The target is the delta subunit of ATP synthase from a Flavobacteriia bacterium, or possibly one domain of it.

Target sequence: MKSTKSAIRYAKALLEMSIEQNIIDVILFDMQRIVTMADGSKEFVIFLNSPVVKSDKKILIIDKLLPKLQPLSSAFISLLTKNGRAPILHFIASGFVSLVEQHRGIVSGTITSAVALNEESRKKILSKLSATIQGELKLTEKINPALIGGFIITIGDKQIDASVSQQLKNLRQELTQ

Starting binder, a 63-residue minibinder: MSKVDELALKFMEEGFKNFNKAYEKRKKSGDFPDRDELQDEFVEVMAKEAFRKARAVVKLEEQ

Here is the predicted structure of the unmutated complex.
């Protein structure tokens, strides 16, 4: 997605500024507040995308919705908004969170299964993955009933597909090729 | 906010303004690249140059 590519570029710039002054944690907190607000409020996302709200007003409204932002966070948001990039602010914030995790050796991923994993299965999967991955592993669990069984693990843009659905597709291809 | 960060943000703002001026002079009707998409391709370079300039200014002021 082109918005994601643009967002990560801005997020990298913000990370460099945060490292320069050793303030990653406080800027991270601000970016997480933006992500949380965008996830919880369609109205916030609609507001960011609005072509009729002038940049100066957008900056004022953002300050009211997200009070007590760090000076760097506020100045960076002002730069983005004046340059017409408010619509991707929440993608920038999400990208920054991801980049900080990478900077700190945190490996984030998703495990998708047809039904909720029991605690024993979750522990076994986490244990095996942790032994093979450099860094601290964080997995978010998702449910997709369209999977017959098994699971899919996604880390970044890489995927391990151990689902029954994929196994059936592979077998079908071998039989019909 | 550090003096380096403050200056770097000002230099980035100048960079966007300069890009916008150059784009408007060169753009053509029809199938010309979108300004924001093209500009965003250069953000990392613009940011690195902005920091280089900001660090140089701060160093000179310390002499």

The site is mostly helical. The target's Y10, M17, L72, A75, F76 and L79 offer a largely nonpolar surface, accompanied by basic K2, R9, K12, K82 and R85, acidic E16 and E20, and polar S6, Q21 and N83. The binder meets it mainly with two helices. Nothing here is measured: all structures and binding effects are computed predictions.

Each candidate is compared with the working design, the best so far. Substitutions always refer to the binder.

The first candidate combines D5E and F16Y. Binder D5 rests against the target's M17 and Q21, and binder F16 against its Y10, L79 and N83. Predicted binding goes down sharply, and no reliable placement emerges. The added hydroxyl may suit mostly nonpolar surroundings poorly, but the longer acid could also be responsible.

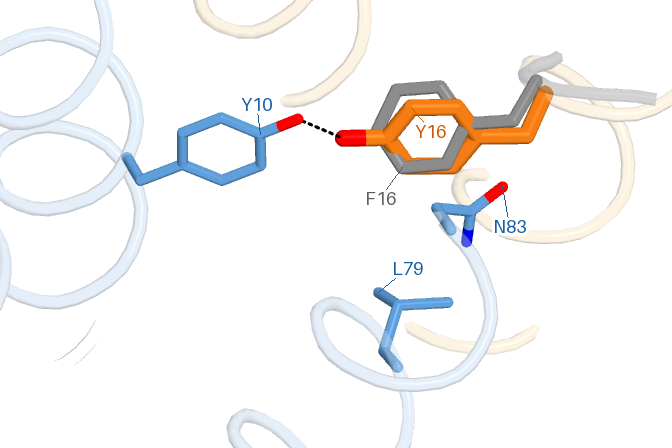
F16Y near the target's Y10, L79 and N83, with the old side chain in gray, the new one in orange and target residues in blue. These views use one predicted model apiece and draw its polar contacts as dashes; some don't hold up in repeat predictions, and the text doesn't count them.

E41L replaces a glutamate that only grazes the target's R9. Per the model, it probably impairs recognition severely, leaving the binder's position uncertain. So faint a contact does not explain the result.

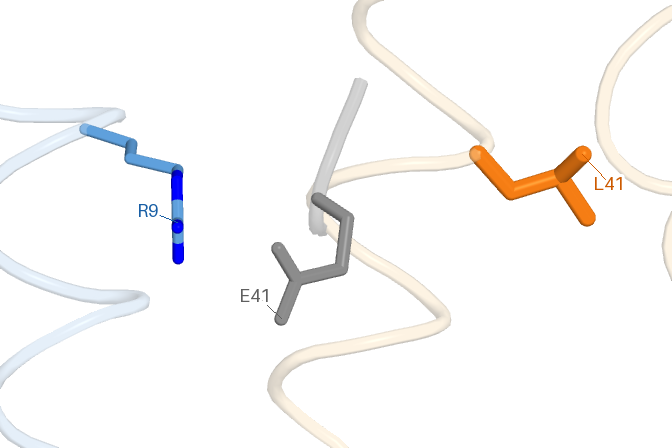
E41L laid onto the earlier design's pose, beside the target's R9.

D40N alters an aspartate that hydrogen-bonds to the target's S6 and Y10 and forms a salt bridge with its R85. It renders the binder far less potent in the prediction, with no dependable docking. Asparagine keeps the size but loses the charge and turns an acceptor into a donor, which plausibly upsets this network.

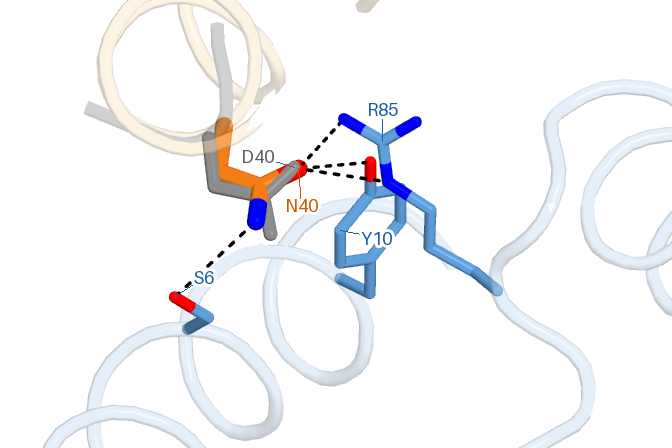
D40N with the target's S6, Y10 and R85.

M12I changes a methionine lying against the target's L79. Computed binding falls steeply, and the complex is no longer well defined. Isoleucine is also hydrophobic, but it branches close to the backbone and may lack the necessary reach.

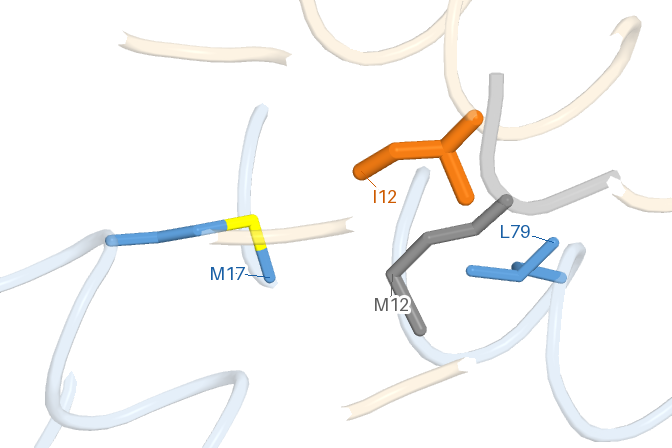
M12I with the target's M17 and L79.

L9M changes a leucine nestled among the target's M17, A75 and F76. Per the model, it probably enhances recognition. Methionine keeps those neighbors and adds the target's L72 and L79, although binder Q39 loses its hydrogen bond to target N83 and binder E44 its salt bridge to target K12. A longer, flexible chain seems to fill this hydrophobic patch better. L9M enters the working design.

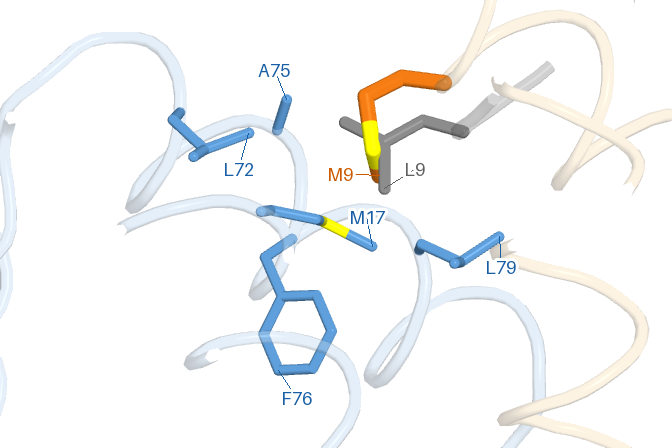
L9M among the target's M17, L72, A75, F76 and L79.

D36R replaces an aspartate that engages the target's R85 through a salt bridge and a backbone hydrogen bond. It is predicted to render the binder much less potent, and no convincing pose remains. A long, positive side chain facing another arginine likely brings both repulsion and crowding.

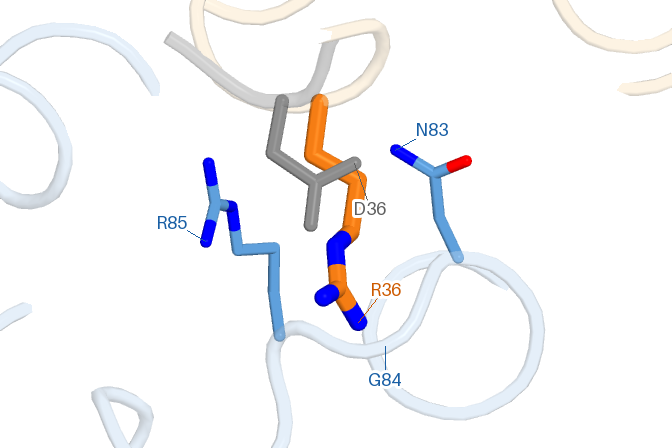
D36R near the target's N83, G84 and R85.

D36W puts an aromatic ring in place of the same R85-bound aspartate. Predicted binding goes down. Tryptophan lies against the target's G84 and R85 without either polar link. Binder N20 and Q39 gain hydrogen bonds, but binder E13 loses its salt bridge to target K82, and binder F16 parts from target Y10. The bulk may be shifting the interface, and D36 stays.

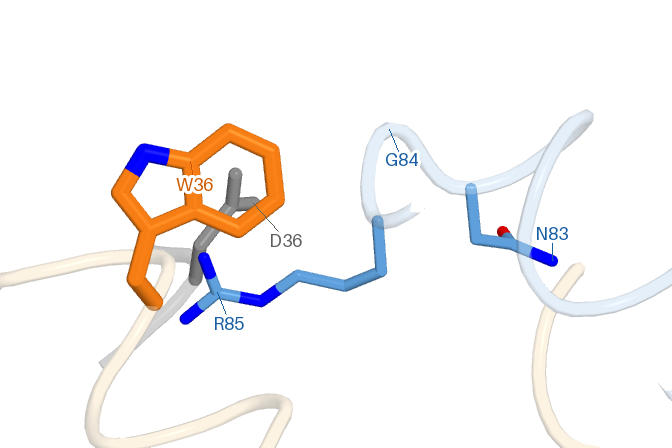
D36W near the target's N83, G84 and R85.

M12V shortens the methionine that meets the target's L79. The model suggests badly impaired recognition, with no trustworthy placement. Together with the isoleucine result, this implies that short, beta-branched side chains cannot stand in for methionine here.

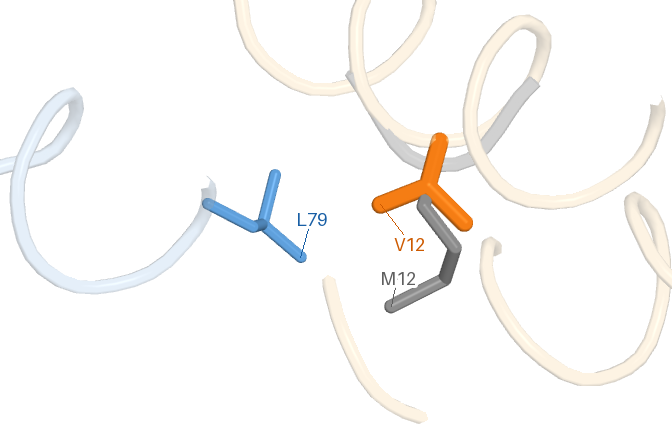
M12V laid onto the earlier design's pose, beside the target's L79.

V43L enlarges a valine seated against the target's R9 and Y10. The binder comes out far less potent in the calculation and finds no settled position. The helices may approach too closely here to admit a longer side chain.

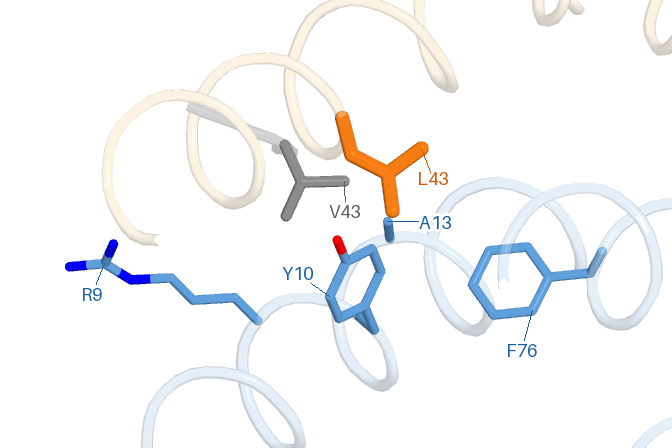
V43L with the target's R9, Y10, A13 and F76.

The next candidate pairs Q39W with F51R. In the working design, binder Q39 hydrogen-bonds to the target's R85, and binder F51 leans on its E20. Predicted binding drops heavily, and the docking becomes unreliable. Tryptophan may be too bulky, or arginine may dislike the nearby target M17 despite the acid beside it; the two effects cannot be separated.

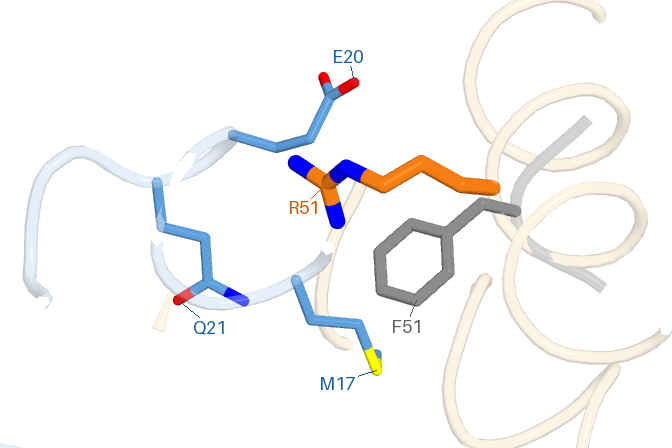
F51R near the target's M17, E20 and Q21.

F51L, made alone, replaces the ring resting on the target's E20. Per the model, it probably improves recognition. Leucine touches the target's E16 and M17 as well as E20. Binder V4 now reaches target E20 and binder Q39 hydrogen-bonds to target Y10, while a few contacts elsewhere lapse. A smaller aliphatic group may let the helices seat more comfortably. F51L is carried forward.

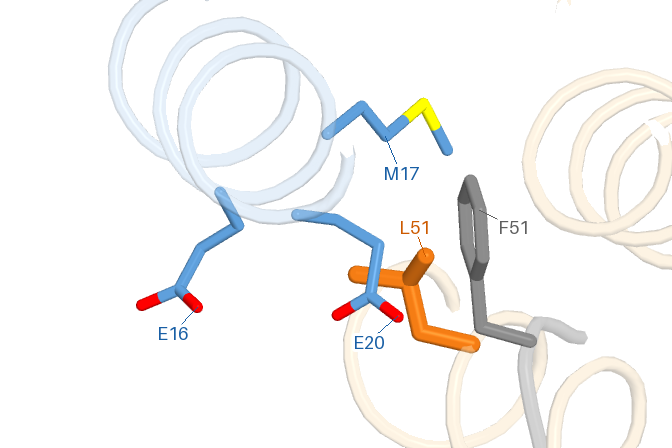
F51L with the target's E16, M17 and E20.

Q39M removes a glutamine that now hydrogen-bonds to the target's Y10 and the backbone of its N83. It renders the binder more potent by prediction. Methionine lies along the target's N83 and R85, binder R35 takes up a hydrogen bond to that N83 backbone, and binder E13 touches target L79. The glutamine's partners varied between designs, so its bonds may have been worth less than close nonpolar contact. Q39M is retained.

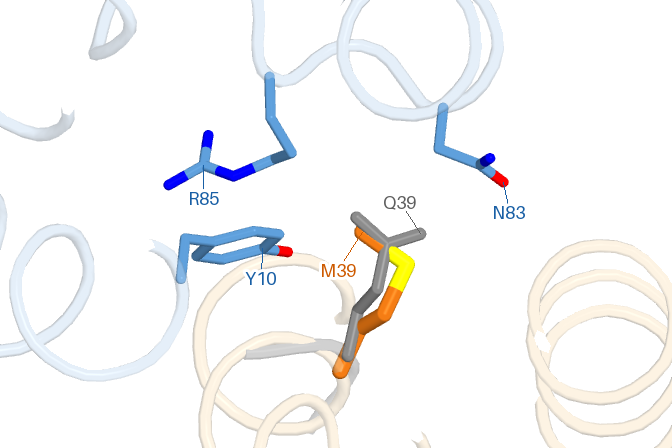
Q39M with the target's Y10, N83 and R85.

D5L and K48H arrive together. Binder D5 touches the target's Q21, and binder K48 its E16. Computed binding goes up. Leucine spans the target's M17 and Q21, while histidine keeps the E16 contact and adds a hydrogen bond to it. Better cover for the methionine and a well-placed donor are both plausible reasons, but neither is tested alone. Both join the working design.

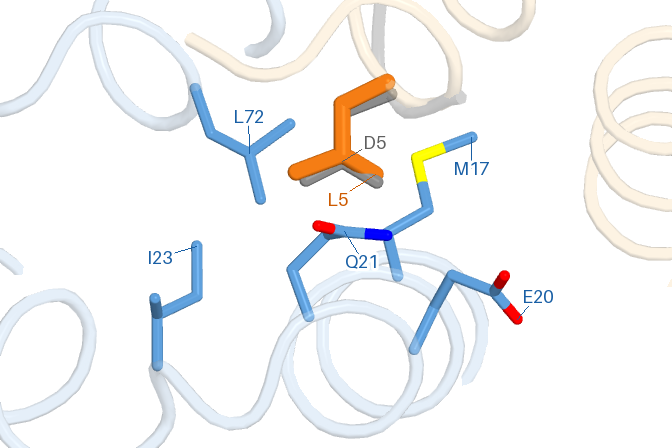
D5L near the target's M17, E20, Q21, I23 and L72.

E41L returns in this new background, where the glutamate still only skims the target's R9. Per the model, it probably leaves recognition intact. Leucine makes the same marginal contact and is not adopted. The earlier collapse may therefore reflect a fragile starting design more than a need for glutamate, which warrants caution about other early losses too.

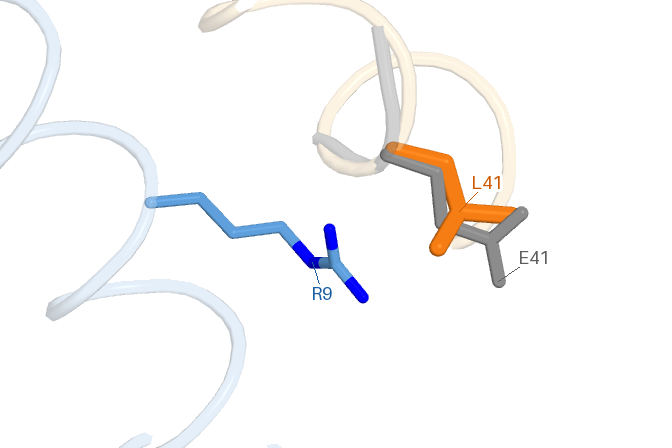
E41L beside the target's R9.

V4L lengthens a valine that meets the target's E20. It renders the binder neither more nor less potent in the model. Leucine touches the same glutamate and finds no new partner, so the extra carbon apparently has little to cover. V4 remains.

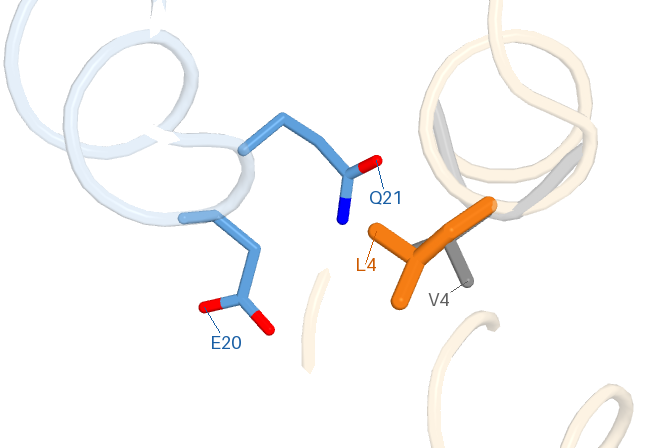
V4L with the target's E20 and Q21.

D36N neutralizes the aspartate paired with the target's R85. Predicted binding stays put. Asparagine remains against the arginine without the salt bridge, and the working design keeps D36. Given the arginine and tryptophan results, compact size may matter more than negative charge, though those were tried in an earlier background.

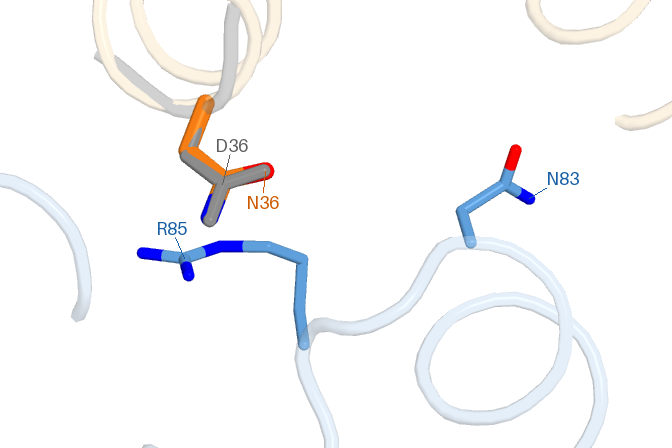
D36N with the target's N83 and R85.

Another candidate combines M9W and R55N. Binder M9 sits among the target's M17, L72, A75, F76 and L79, and binder R55 forms a salt bridge with its E20. Per the model, the pair probably impairs recognition. Tryptophan keeps the same neighbors, and asparagine offers E20 only a hydrogen bond. Binder S2, V4 and L5 each lose contact area with the target, at Q21, E20 and M17 respectively. The ring may wedge the first helix outward, or the lost charge may be to blame; neither substitution is kept.

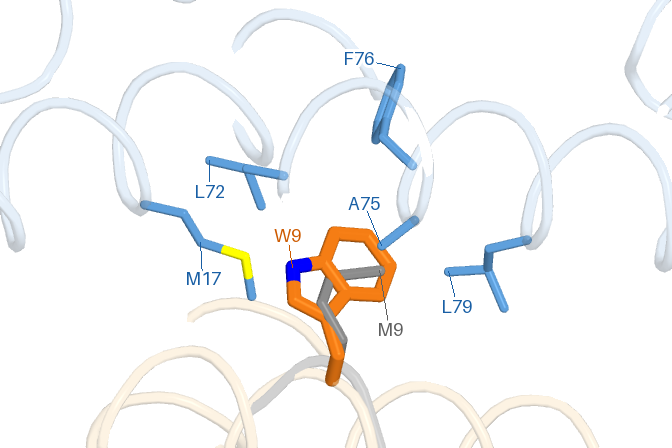
M9W among the target's M17, L72, A75, F76 and L79.

D40E lengthens the aspartate linking the target's S6, Y10 and R85. It is expected to render the binder less potent. Glutamate still touches S6 but loses the hydrogen bonds and salt bridge. Binder M39 also leaves target R85, though binder E41 gains a salt bridge with target R9. Since asparagine also fared badly, the position appears to need both aspartate's charge and its length.

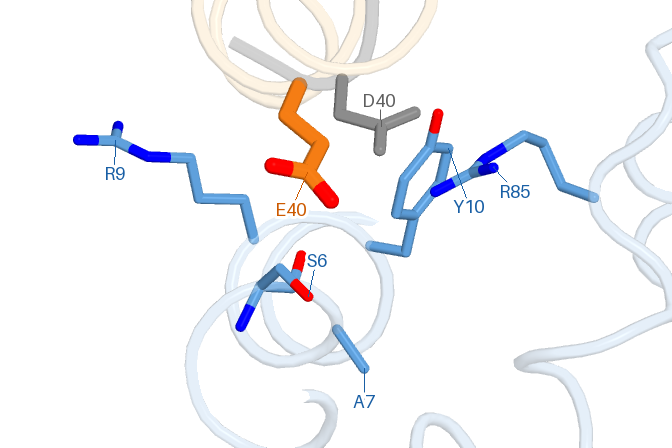
D40E with the target's S6, A7, R9, Y10 and R85.

E13G removes a side chain that forms a salt bridge with the target's K82. Computed binding is essentially unchanged. Glycine only brushes the target's L79, suggesting that the ion pair contributes little, as is common when water competes for charges. E13 stays.

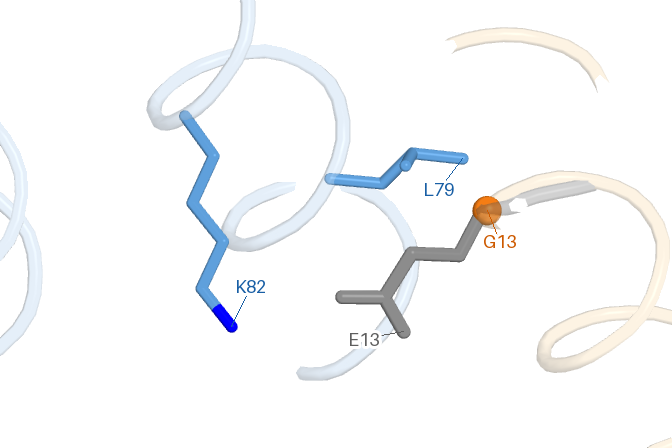
E13G with the target's L79 and K82.

The best design overall carries D5L, L9M, Q39M, K48H and F51L. Its predicted binding is far better than the starting binder's, and its interface is modelled with confidence.

Final sequence: MSKVLELAMKFMEEGFKNFNKAYEKRKKSGDFPDRDELMDEFVEVMAHEALRKARAVVKLEEQ

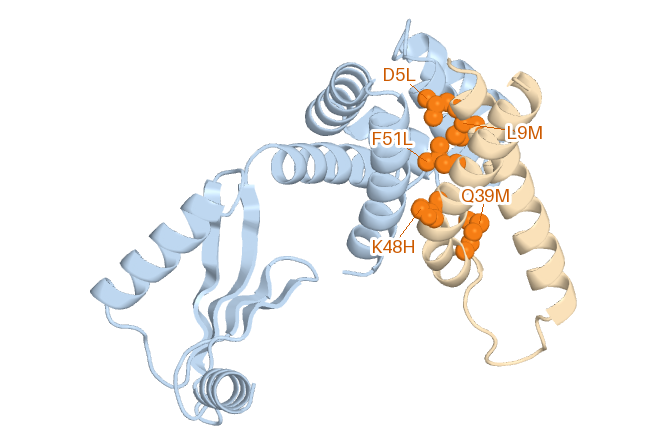
The final complex, with the target in pale blue, the binder in pale orange and side chains that differ from the start as orange spheres.

For this target, the predictions favor flexible hydrophobic side chains over the surface around its M17, F76 and L79: methionine at binder positions 9 and 12, and leucine at 51. Binder F16 covers the target's Y10, L79 and N83, and compact V43 suits its R9 and Y10. The clearest polar requirement is aspartate at binder position 40, joining the target's S6, Y10 and R85, with methionine favored at 39 and a small residue, acidic or neutral, at 36. Binder L5 and H48 are supported as a pair. Binder R55 complements target E20, though its own contribution is unresolved.

The predictions argue against beta-branching at binder position 12, leucine at 43, bulky or positive residues at 36, and changes of length or charge at 40. Larger aromatics at 9, 16 and 39 and arginine at 51 are suspect, but appear only in paired substitutions. Binder positions 4, 13 and 41 look tolerant in the improved design, with no predicted gain from the changes tried there.